A tyrosine lies on one of the strands that form this binding site, with a second tyrosine beside it and acidic, basic and greasy side chains all around. The target is a DUF2283 domain-containing protein from Bacteria candidate phyla, possibly one domain of it, and the binder is a nanobody.

Target sequence: MIKNVNMKIQYDKIADAMYIYFKKGAVAQTKKISNRVLLDLDKEGNVLGMELLVASSQMSKKEIGKVSFEAPVYA

Starting nanobody: QVQLVESGGGVVQPGRSLRLSCAASGSISGLNYMGWYRQAPGKQRELVASIHWIVGITNYADSVKGRFTISRDNSKNTMYLQMNSLKPEDTAVYYCYARVLPTDPDPPDVFDTYWGQGTQVTVSS

Numbering runs sequentially along each chain, with no antibody scheme. Nothing here is measured: every structure and every effect on binding is computed. Each step makes swaps in the nanobody and compares the result with the working design, the best so far.

If we swap threonine 103 to asparagine, aspartate 109 to glycine and phenylalanine 111 to methionine, should we expect improvement?

Prediction: No, expect a large decline. These CDR3 residues originally touch the target's Gly25, Gln10 and Tyr19, respectively. The variant has no reliable pose, so the responsible swap cannot be identified.

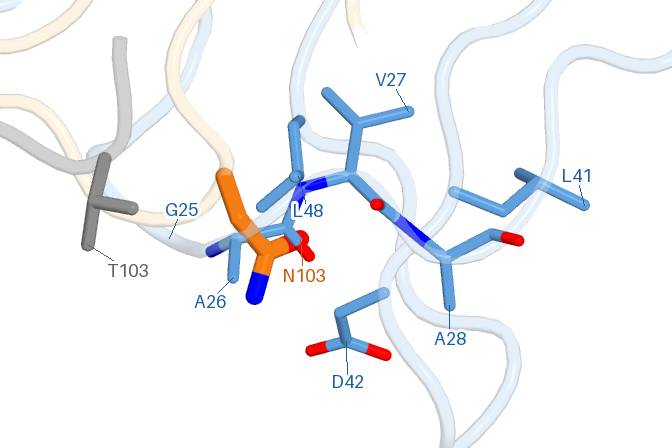
Threonine 103 to asparagine, overlaid on the earlier pose near target Gly25, Ala26 and Val27, with the old side chain gray, the new orange and target residues blue. Here and below, any dashes link polar atoms that lie close in one sampled model; some don't hold up in repeat predictions, and the text doesn't count them.

Do tyrosine 33 to phenylalanine, aspartate 104 to arginine and phenylalanine 111 to tyrosine strengthen the binder's hold?

Prediction: No, binding gets weaker. CDR1 position 33 still rests against target Ala15. In CDR3, Arg104 forfeits the salt bridge to target Lys24, plausibly through charge repulsion, and the ring at 111 moves from target Tyr19 to Asp12. The pose also shifts: framework Tyr37 meets target Ile14, while the binder's Ser29, Leu101 and Thr103 lose contacts with target Val27, Asp40 and Gly25, respectively.

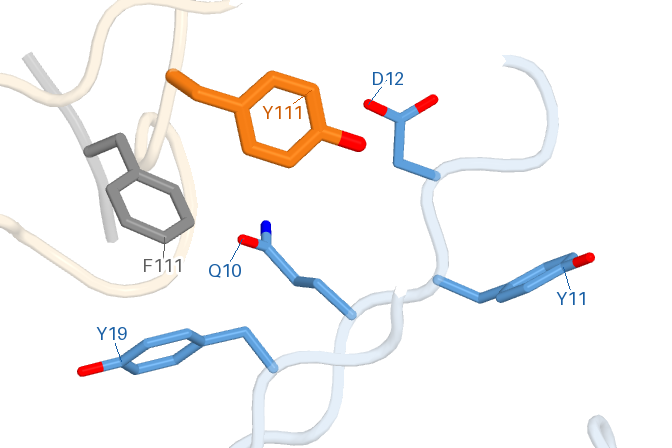
Phenylalanine 111 to tyrosine, with target Gln10, Asp12 and Tyr19.

Could you tell me whether valine 55 to methionine, threonine 103 to glutamine and valine 110 to tyrosine improve affinity?

Prediction: No, affinity drops. Originally, CDR2's Val55 nestles against target Leu38 and Leu53, Thr103 pairs with target Gly25, and CDR3's Val110 lies against target Lys8, Gln10 and Tyr21. All three replacements are larger, but without a dependable pose, crowding is only a guess.

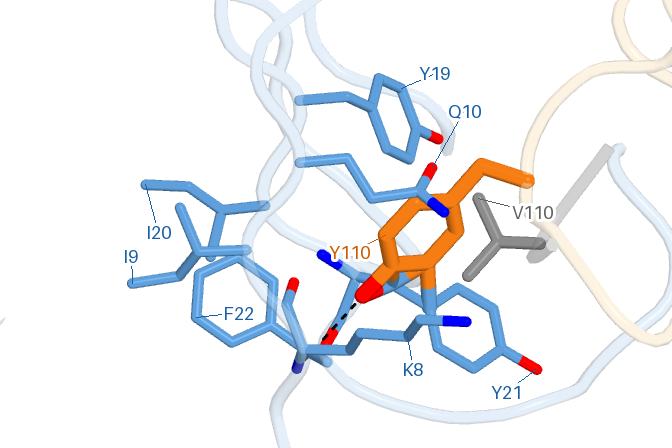
Valine 110 to tyrosine, with target Lys8, Gln10, Tyr19 and Tyr21.

Does the proline 105 to serine variant gain or lose affinity?

Prediction: Neither; affinity is about unchanged. CDR3 gives up a proline's contact with target Tyr21, and the serine only grazes target Lys24. The same shift toward target Ile14 appears, so that shift need not be harmful.

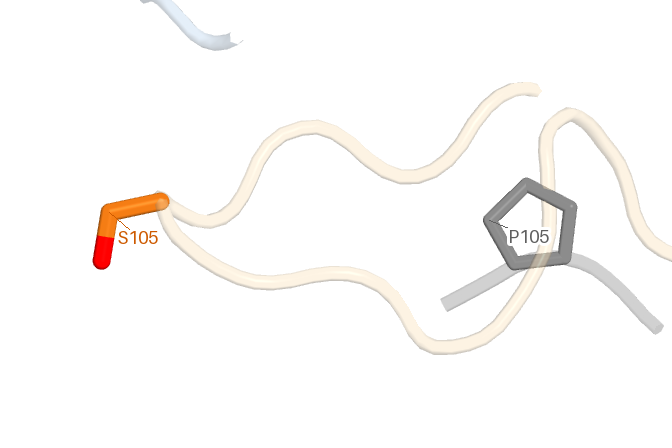
Proline 105 to serine, with the old binder overlaid on the new pose and no target residue near enough to draw.

Is the variant with tryptophan 53 to threonine, aspartate 109 to asparagine and valine 110 to leucine worse than the working design?

Prediction: Yes, it is worse. CDR2 position 53 makes no lasting contact either way. Asn109 loses the aspartate's hydrogen bond to target Gln10, while Leu110 adds target Tyr19 to its neighbours. The lost bond may matter, but the pose also moves and no swap is isolated.

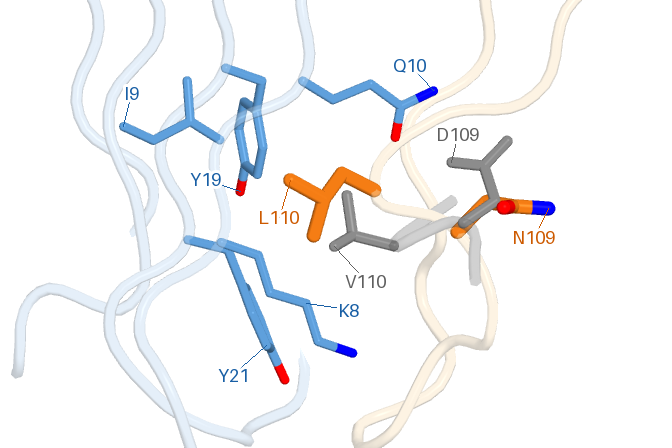
Valine 110 to leucine and aspartate 109 to asparagine, with target Gln10, Tyr19 and Tyr21.

If we introduce isoleucine 54 to serine, should the binder improve?

Prediction: No, expect no meaningful change. CDR2's Ile54 sits against target Thr30 and Leu38, whereas serine merely brushes Thr30. The binder's His52 picks up Leu38 as the pose shifts, perhaps compensating.

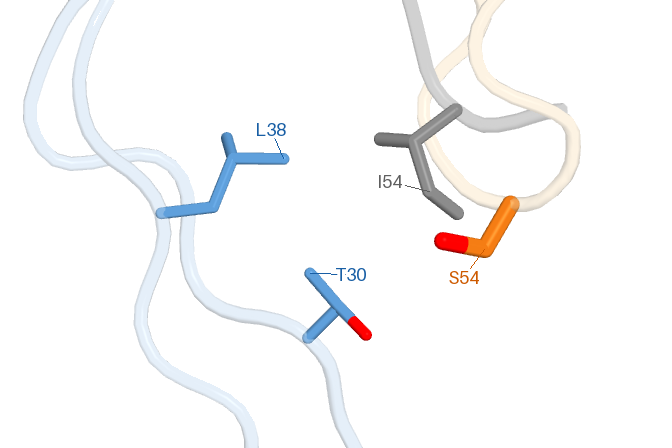
Isoleucine 54 to serine, with target Thr30 and Leu38.

Do histidine 52 to glutamine, isoleucine 54 to valine and proline 107 to leucine tighten the grip?

Prediction: No, binding stays roughly where it was. In CDR2, Gln52 trades a hydrogen bond with target Glu51 for contact with target Leu38, and Val54 keeps only target Thr30. CDR3 position 107 stays at the fringe. The Glu51 bond seems dispensable in this combination.

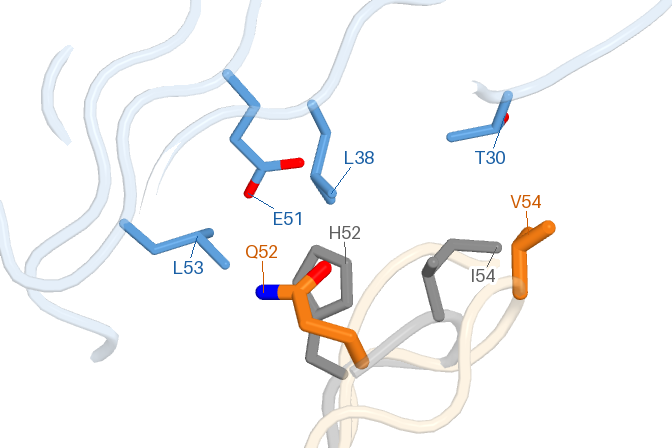
Histidine 52 to glutamine and isoleucine 54 to valine, with target Thr30, Leu38, Glu51 and Leu53.

Would you say whether threonine 103 to isoleucine improves affinity?

Prediction: No, affinity is steady. Isoleucine keeps the hydrogen bond to target Gly25 and also touches target Ala26. That bond joins two backbones, which may explain why the threonine hydroxyl can go.

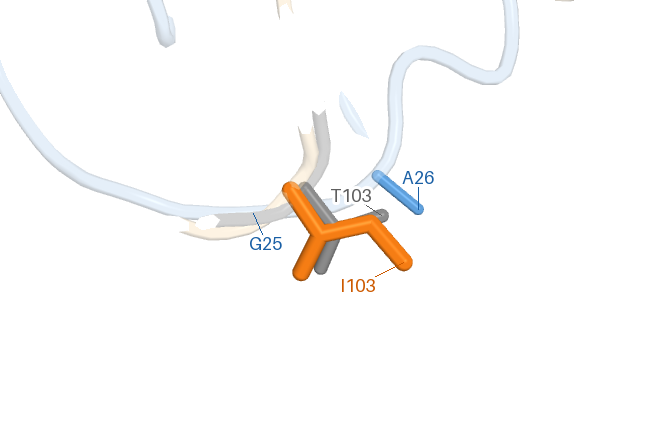
Threonine 103 to isoleucine, with target Gly25 and Ala26.

Is affinity gained or lost with arginine 99 to tryptophan, proline 102 to tryptophan and proline 108 to alanine?

Prediction: Neither; it is about the same. In CDR3, Trp99 exchanges a salt bridge with target Asp12 for packing against target Ala17. Trp102 finds no stable partner, and Ala108 loses a backbone hydrogen bond to target Lys8. New packing, including the shift toward target Ile14, may offset these losses.

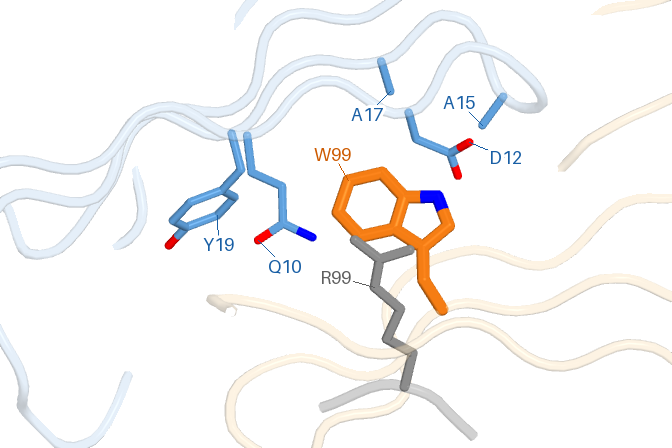
Arginine 99 to tryptophan, with target Asp12, Ala17 and Tyr19.

Is binding worse with histidine 52 to arginine, isoleucine 57 to phenylalanine and aspartate 109 to glutamate?

Prediction: Yes, it is worse. Arg52 forms a salt bridge with target Glu51, and CDR2's Phe57 reaches target Lys32 and Leu38. However, Glu109 loses the hydrogen bond to target Gln10, the binder's Asn32 lets go of Glu51, and its Val55 leaves Leu38. The newcomers may displace useful contacts.

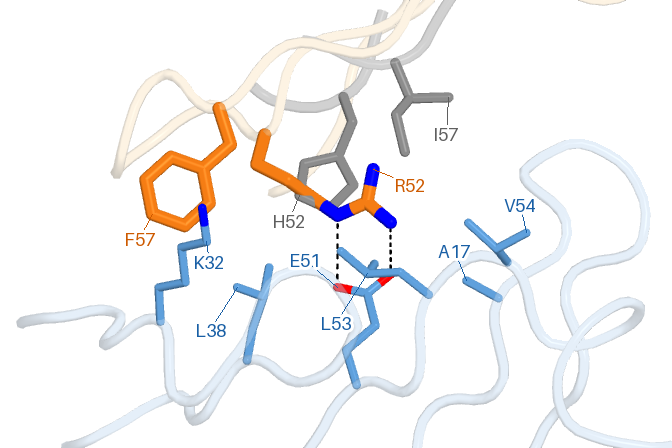
Histidine 52 to arginine and isoleucine 57 to phenylalanine, with target Lys32, Leu38, Glu51 and Leu53.

Should we expect improvement from glycine 30 to tyrosine, isoleucine 57 to tryptophan and valine 110 to tryptophan?

Prediction: No, expect a decline. CDR1's Tyr30 gains contacts from target Val27 to Thr30, and Trp57 meets target Asn35 and Val54. Trp110 abandons target Lys8 and Gln10 for the area around target Leu48, while the binder's Leu101 loses target Tyr19. The big rings may be forcing a poorer fit.

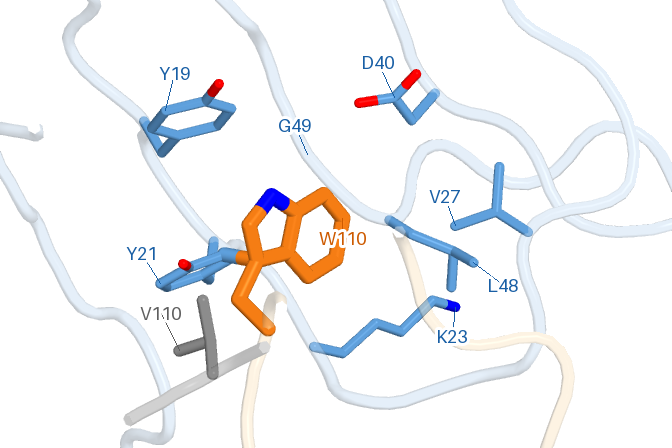
Valine 110 to tryptophan, with target Tyr19, Tyr21, Leu48 and Gly49.

Do tyrosine 33 to phenylalanine, isoleucine 54 to leucine and proline 102 to isoleucine strengthen binding?

Prediction: No, binding stays roughly level. Phe33 retains target Ala15, Leu54 keeps target Thr30 but loses Leu38, and Ile102 has no regular partner. The ring at 33 apparently does its job without a hydroxyl.

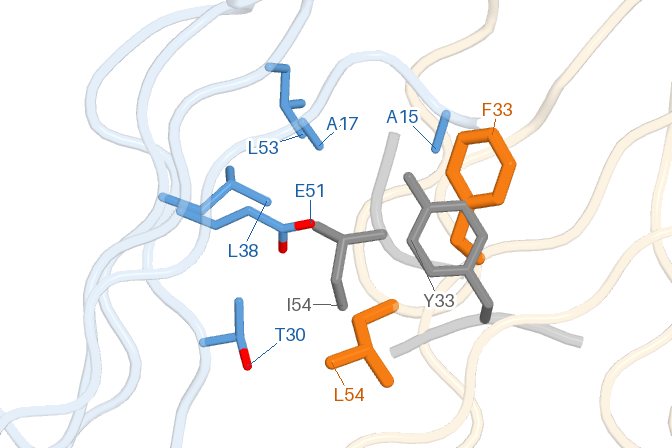
Tyrosine 33 to phenylalanine and isoleucine 54 to leucine, with target Ala15, Thr30 and Leu38.

Can you tell me whether valine 55 to glutamine improves affinity?

Prediction: No, affinity drops. Glutamine hydrogen bonds to the backbone of target Thr30 and touches target Lys32 and Leu38, but leaves Leu53. A compact, greasy side chain probably suits these two leucines better than a long polar one.

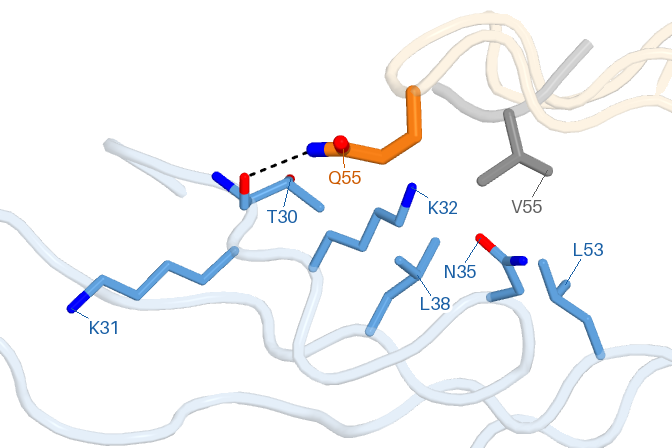
Valine 55 to glutamine, with target Thr30, Lys32, Leu38 and Leu53.

Do tyrosine 33 to phenylalanine, proline 102 to serine and proline 105 to serine gain or lose affinity?

Prediction: They gain affinity, and all three enter the working design. Phe33 stays on target Ala15, Ser102 has no steady partner, and Ser105 leaves target Tyr21. The binder's Tyr37 engages target Ile14, but that also happens in variants that do not improve, so the contacts leave the gain unexplained. Removing two prolines may let CDR3 settle differently; the swap at 105 alone is neutral.

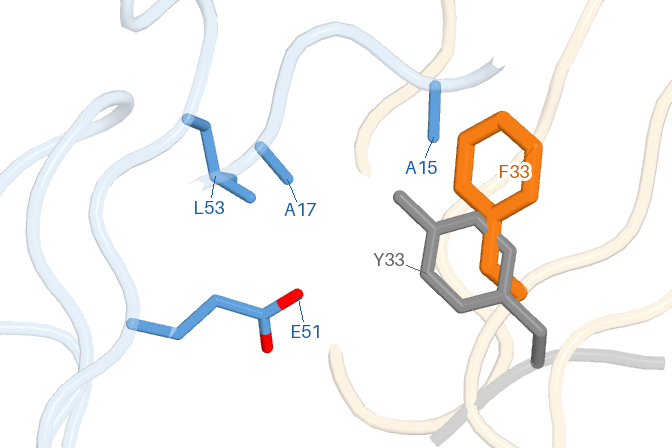
Tyrosine 33 to phenylalanine, with target Ala15, Ala17, Glu51 and Leu53.

Are isoleucine 57 to lysine, tyrosine 97 to phenylalanine and aspartate 104 to asparagine worse than this working design?

Prediction: Yes, they are worse. Lys57 loses target Asn35, and position 104 remains marginal. At the base of CDR3, Tyr97 hydrogen bonds to target Asp12 and leans on Ile14; phenylalanine does neither, and the binder's Tyr37 also releases Ile14. The hydroxyl may help anchor this corner, though it is not tested alone.

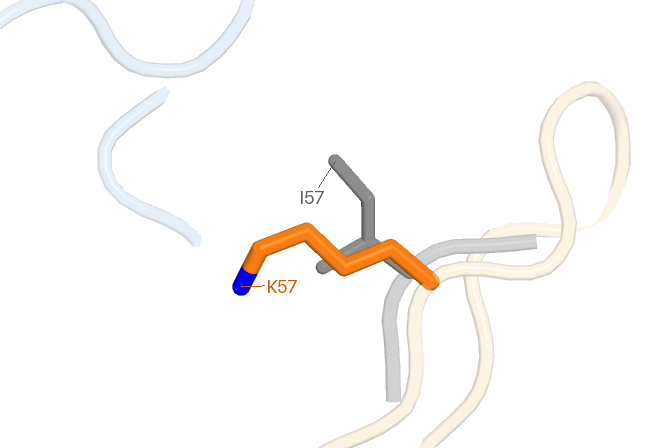
Isoleucine 57 to lysine, with the old binder overlaid on the new pose and no target residue within drawing range.

If we introduce valine 110 to proline, should we expect a better binder?

Prediction: No, expect no meaningful change. Proline, which has no backbone NH, loses the hydrogen bond to target Gln10 and the packing against target Lys8 and Tyr19. The binder's Asp104 gains contact with target Gly25, but the contacts do not really explain why the cost is so small.

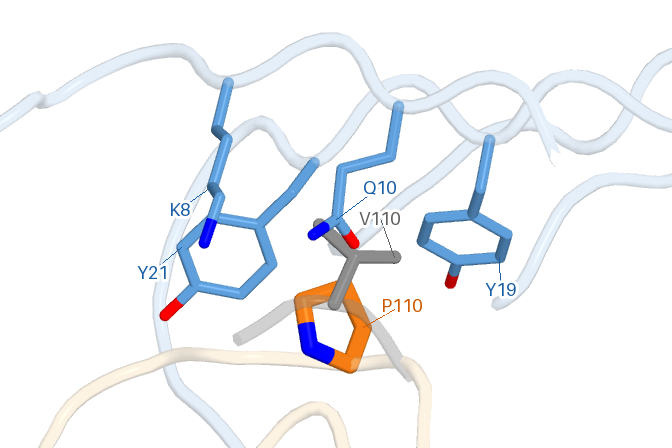
Valine 110 to proline, with target Lys8, Gln10, Tyr19 and Tyr21.

Does valine 110 to leucine strengthen the binder's hold?

Prediction: Yes, it strengthens binding, and the swap is kept. Leucine retains target Lys8, Gln10 and Tyr19 and extends to Tyr21, although the backbone bond to Gln10 drops out. Its extra reach probably covers both tyrosines without an aromatic ring's bulk. The earlier decline with this leucine may reflect its companion swaps or the different background.

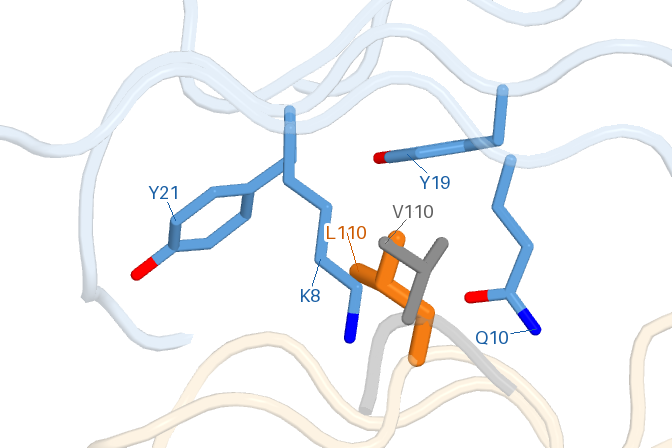
Valine 110 to leucine, with target Lys8, Gln10, Tyr19 and Tyr21.

Please tell me whether tryptophan 53 to threonine, isoleucine 54 to lysine and proline 107 to alanine improve affinity.

Prediction: Yes, affinity improves, and all three carry forward. Thr53 makes no stable contact, Lys54 stays against target Thr30, and Ala107 gains a backbone hydrogen bond to target Lys8. Nearby, the binder's Asp104 pairs with the backbone of target Gly25 and its Asp106 forms a salt bridge with target Lys24. CDR3 may be better seated, but no single swap can be credited.

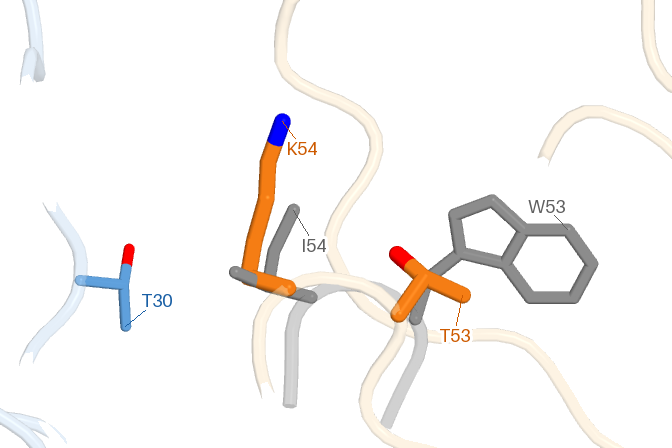
Isoleucine 54 to lysine and tryptophan 53 to threonine, with target Thr30.

Is affinity gained or lost with isoleucine 57 to alanine, asparagine 59 to proline and tyrosine 97 to proline?

Prediction: It is lost, by a wide margin, and the swaps are dropped. Ala57 gives up target Lys32, Asn35 and Leu53, and CDR2's Pro59 makes no lasting contact. Pro97 still touches target Ile14 but cannot hydrogen bond to Asp12. The prolines may also distort the nanobody's strands.

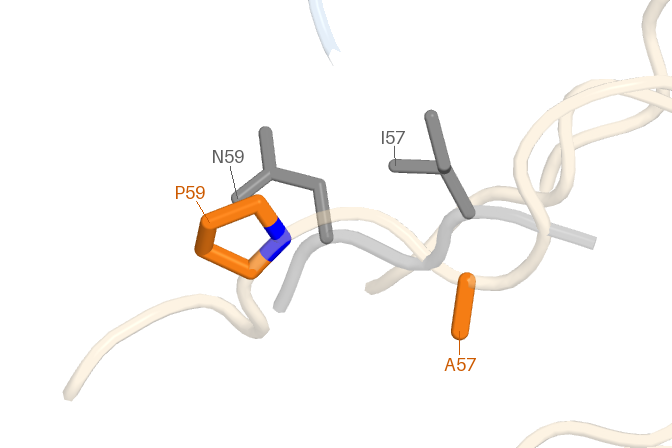
Isoleucine 57 to alanine and asparagine 59 to proline, with the old binder overlaid on the new pose and no target residue close enough to show.

The best design overall carries Phe33, Thr53, Lys54, Ser102, Ser105, Ala107 and Leu110. It is predicted to bind far better than the start, with moderate confidence in the interface.

Final nanobody: QVQLVESGGGVVQPGRSLRLSCAASGSISGLNFMGWYRQAPGKQRELVASIHTKVGITNYADSVKGRFTISRDNSKNTMYLQMNSLKPEDTAVYYCYARVLSTDSDAPDLFDTYWGQGTQVTVSS

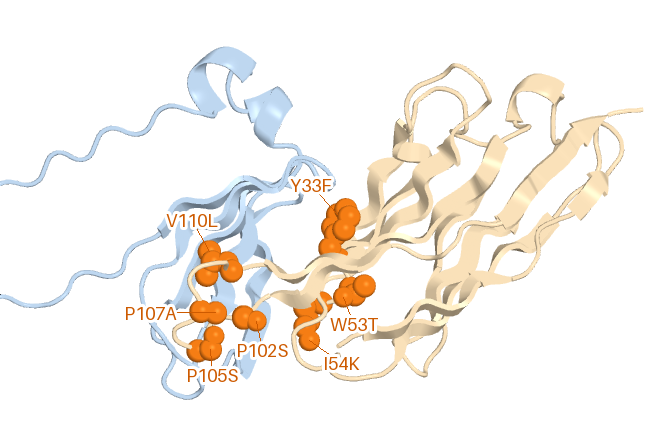
The whole final complex, with the target pale blue, the binder pale orange and the changed side chains as orange spheres.

The predictions favor covering the target's Tyr19 and Tyr21 with nonpolar CDR3 side chains: leucine at 110, the only isolated gain, supported on Tyr19 by Leu101 and Phe111. Around them, CDR3 makes backbone hydrogen bonds to target Lys8, Gln10 and Gly25, and the binder's Asp106 answers target Lys24. The target's Asp12 and Ile14 suit the binder's Tyr97 and Tyr37, with its Arg99 bridging target Asp12 and Glu51. Near target Leu38 and Leu53, the favored CDR2 residues are the aliphatic Val55 and Ile57, while position 54 accepts varied chemistry.

The predictions argue against glutamine at binder position 55 and, less directly, against aromatic bulk at 110 or replacing Ile57, Tyr97, Asp109 or Phe111. Those latter changes appear only in declining combinations, so their individual costs remain uncertain.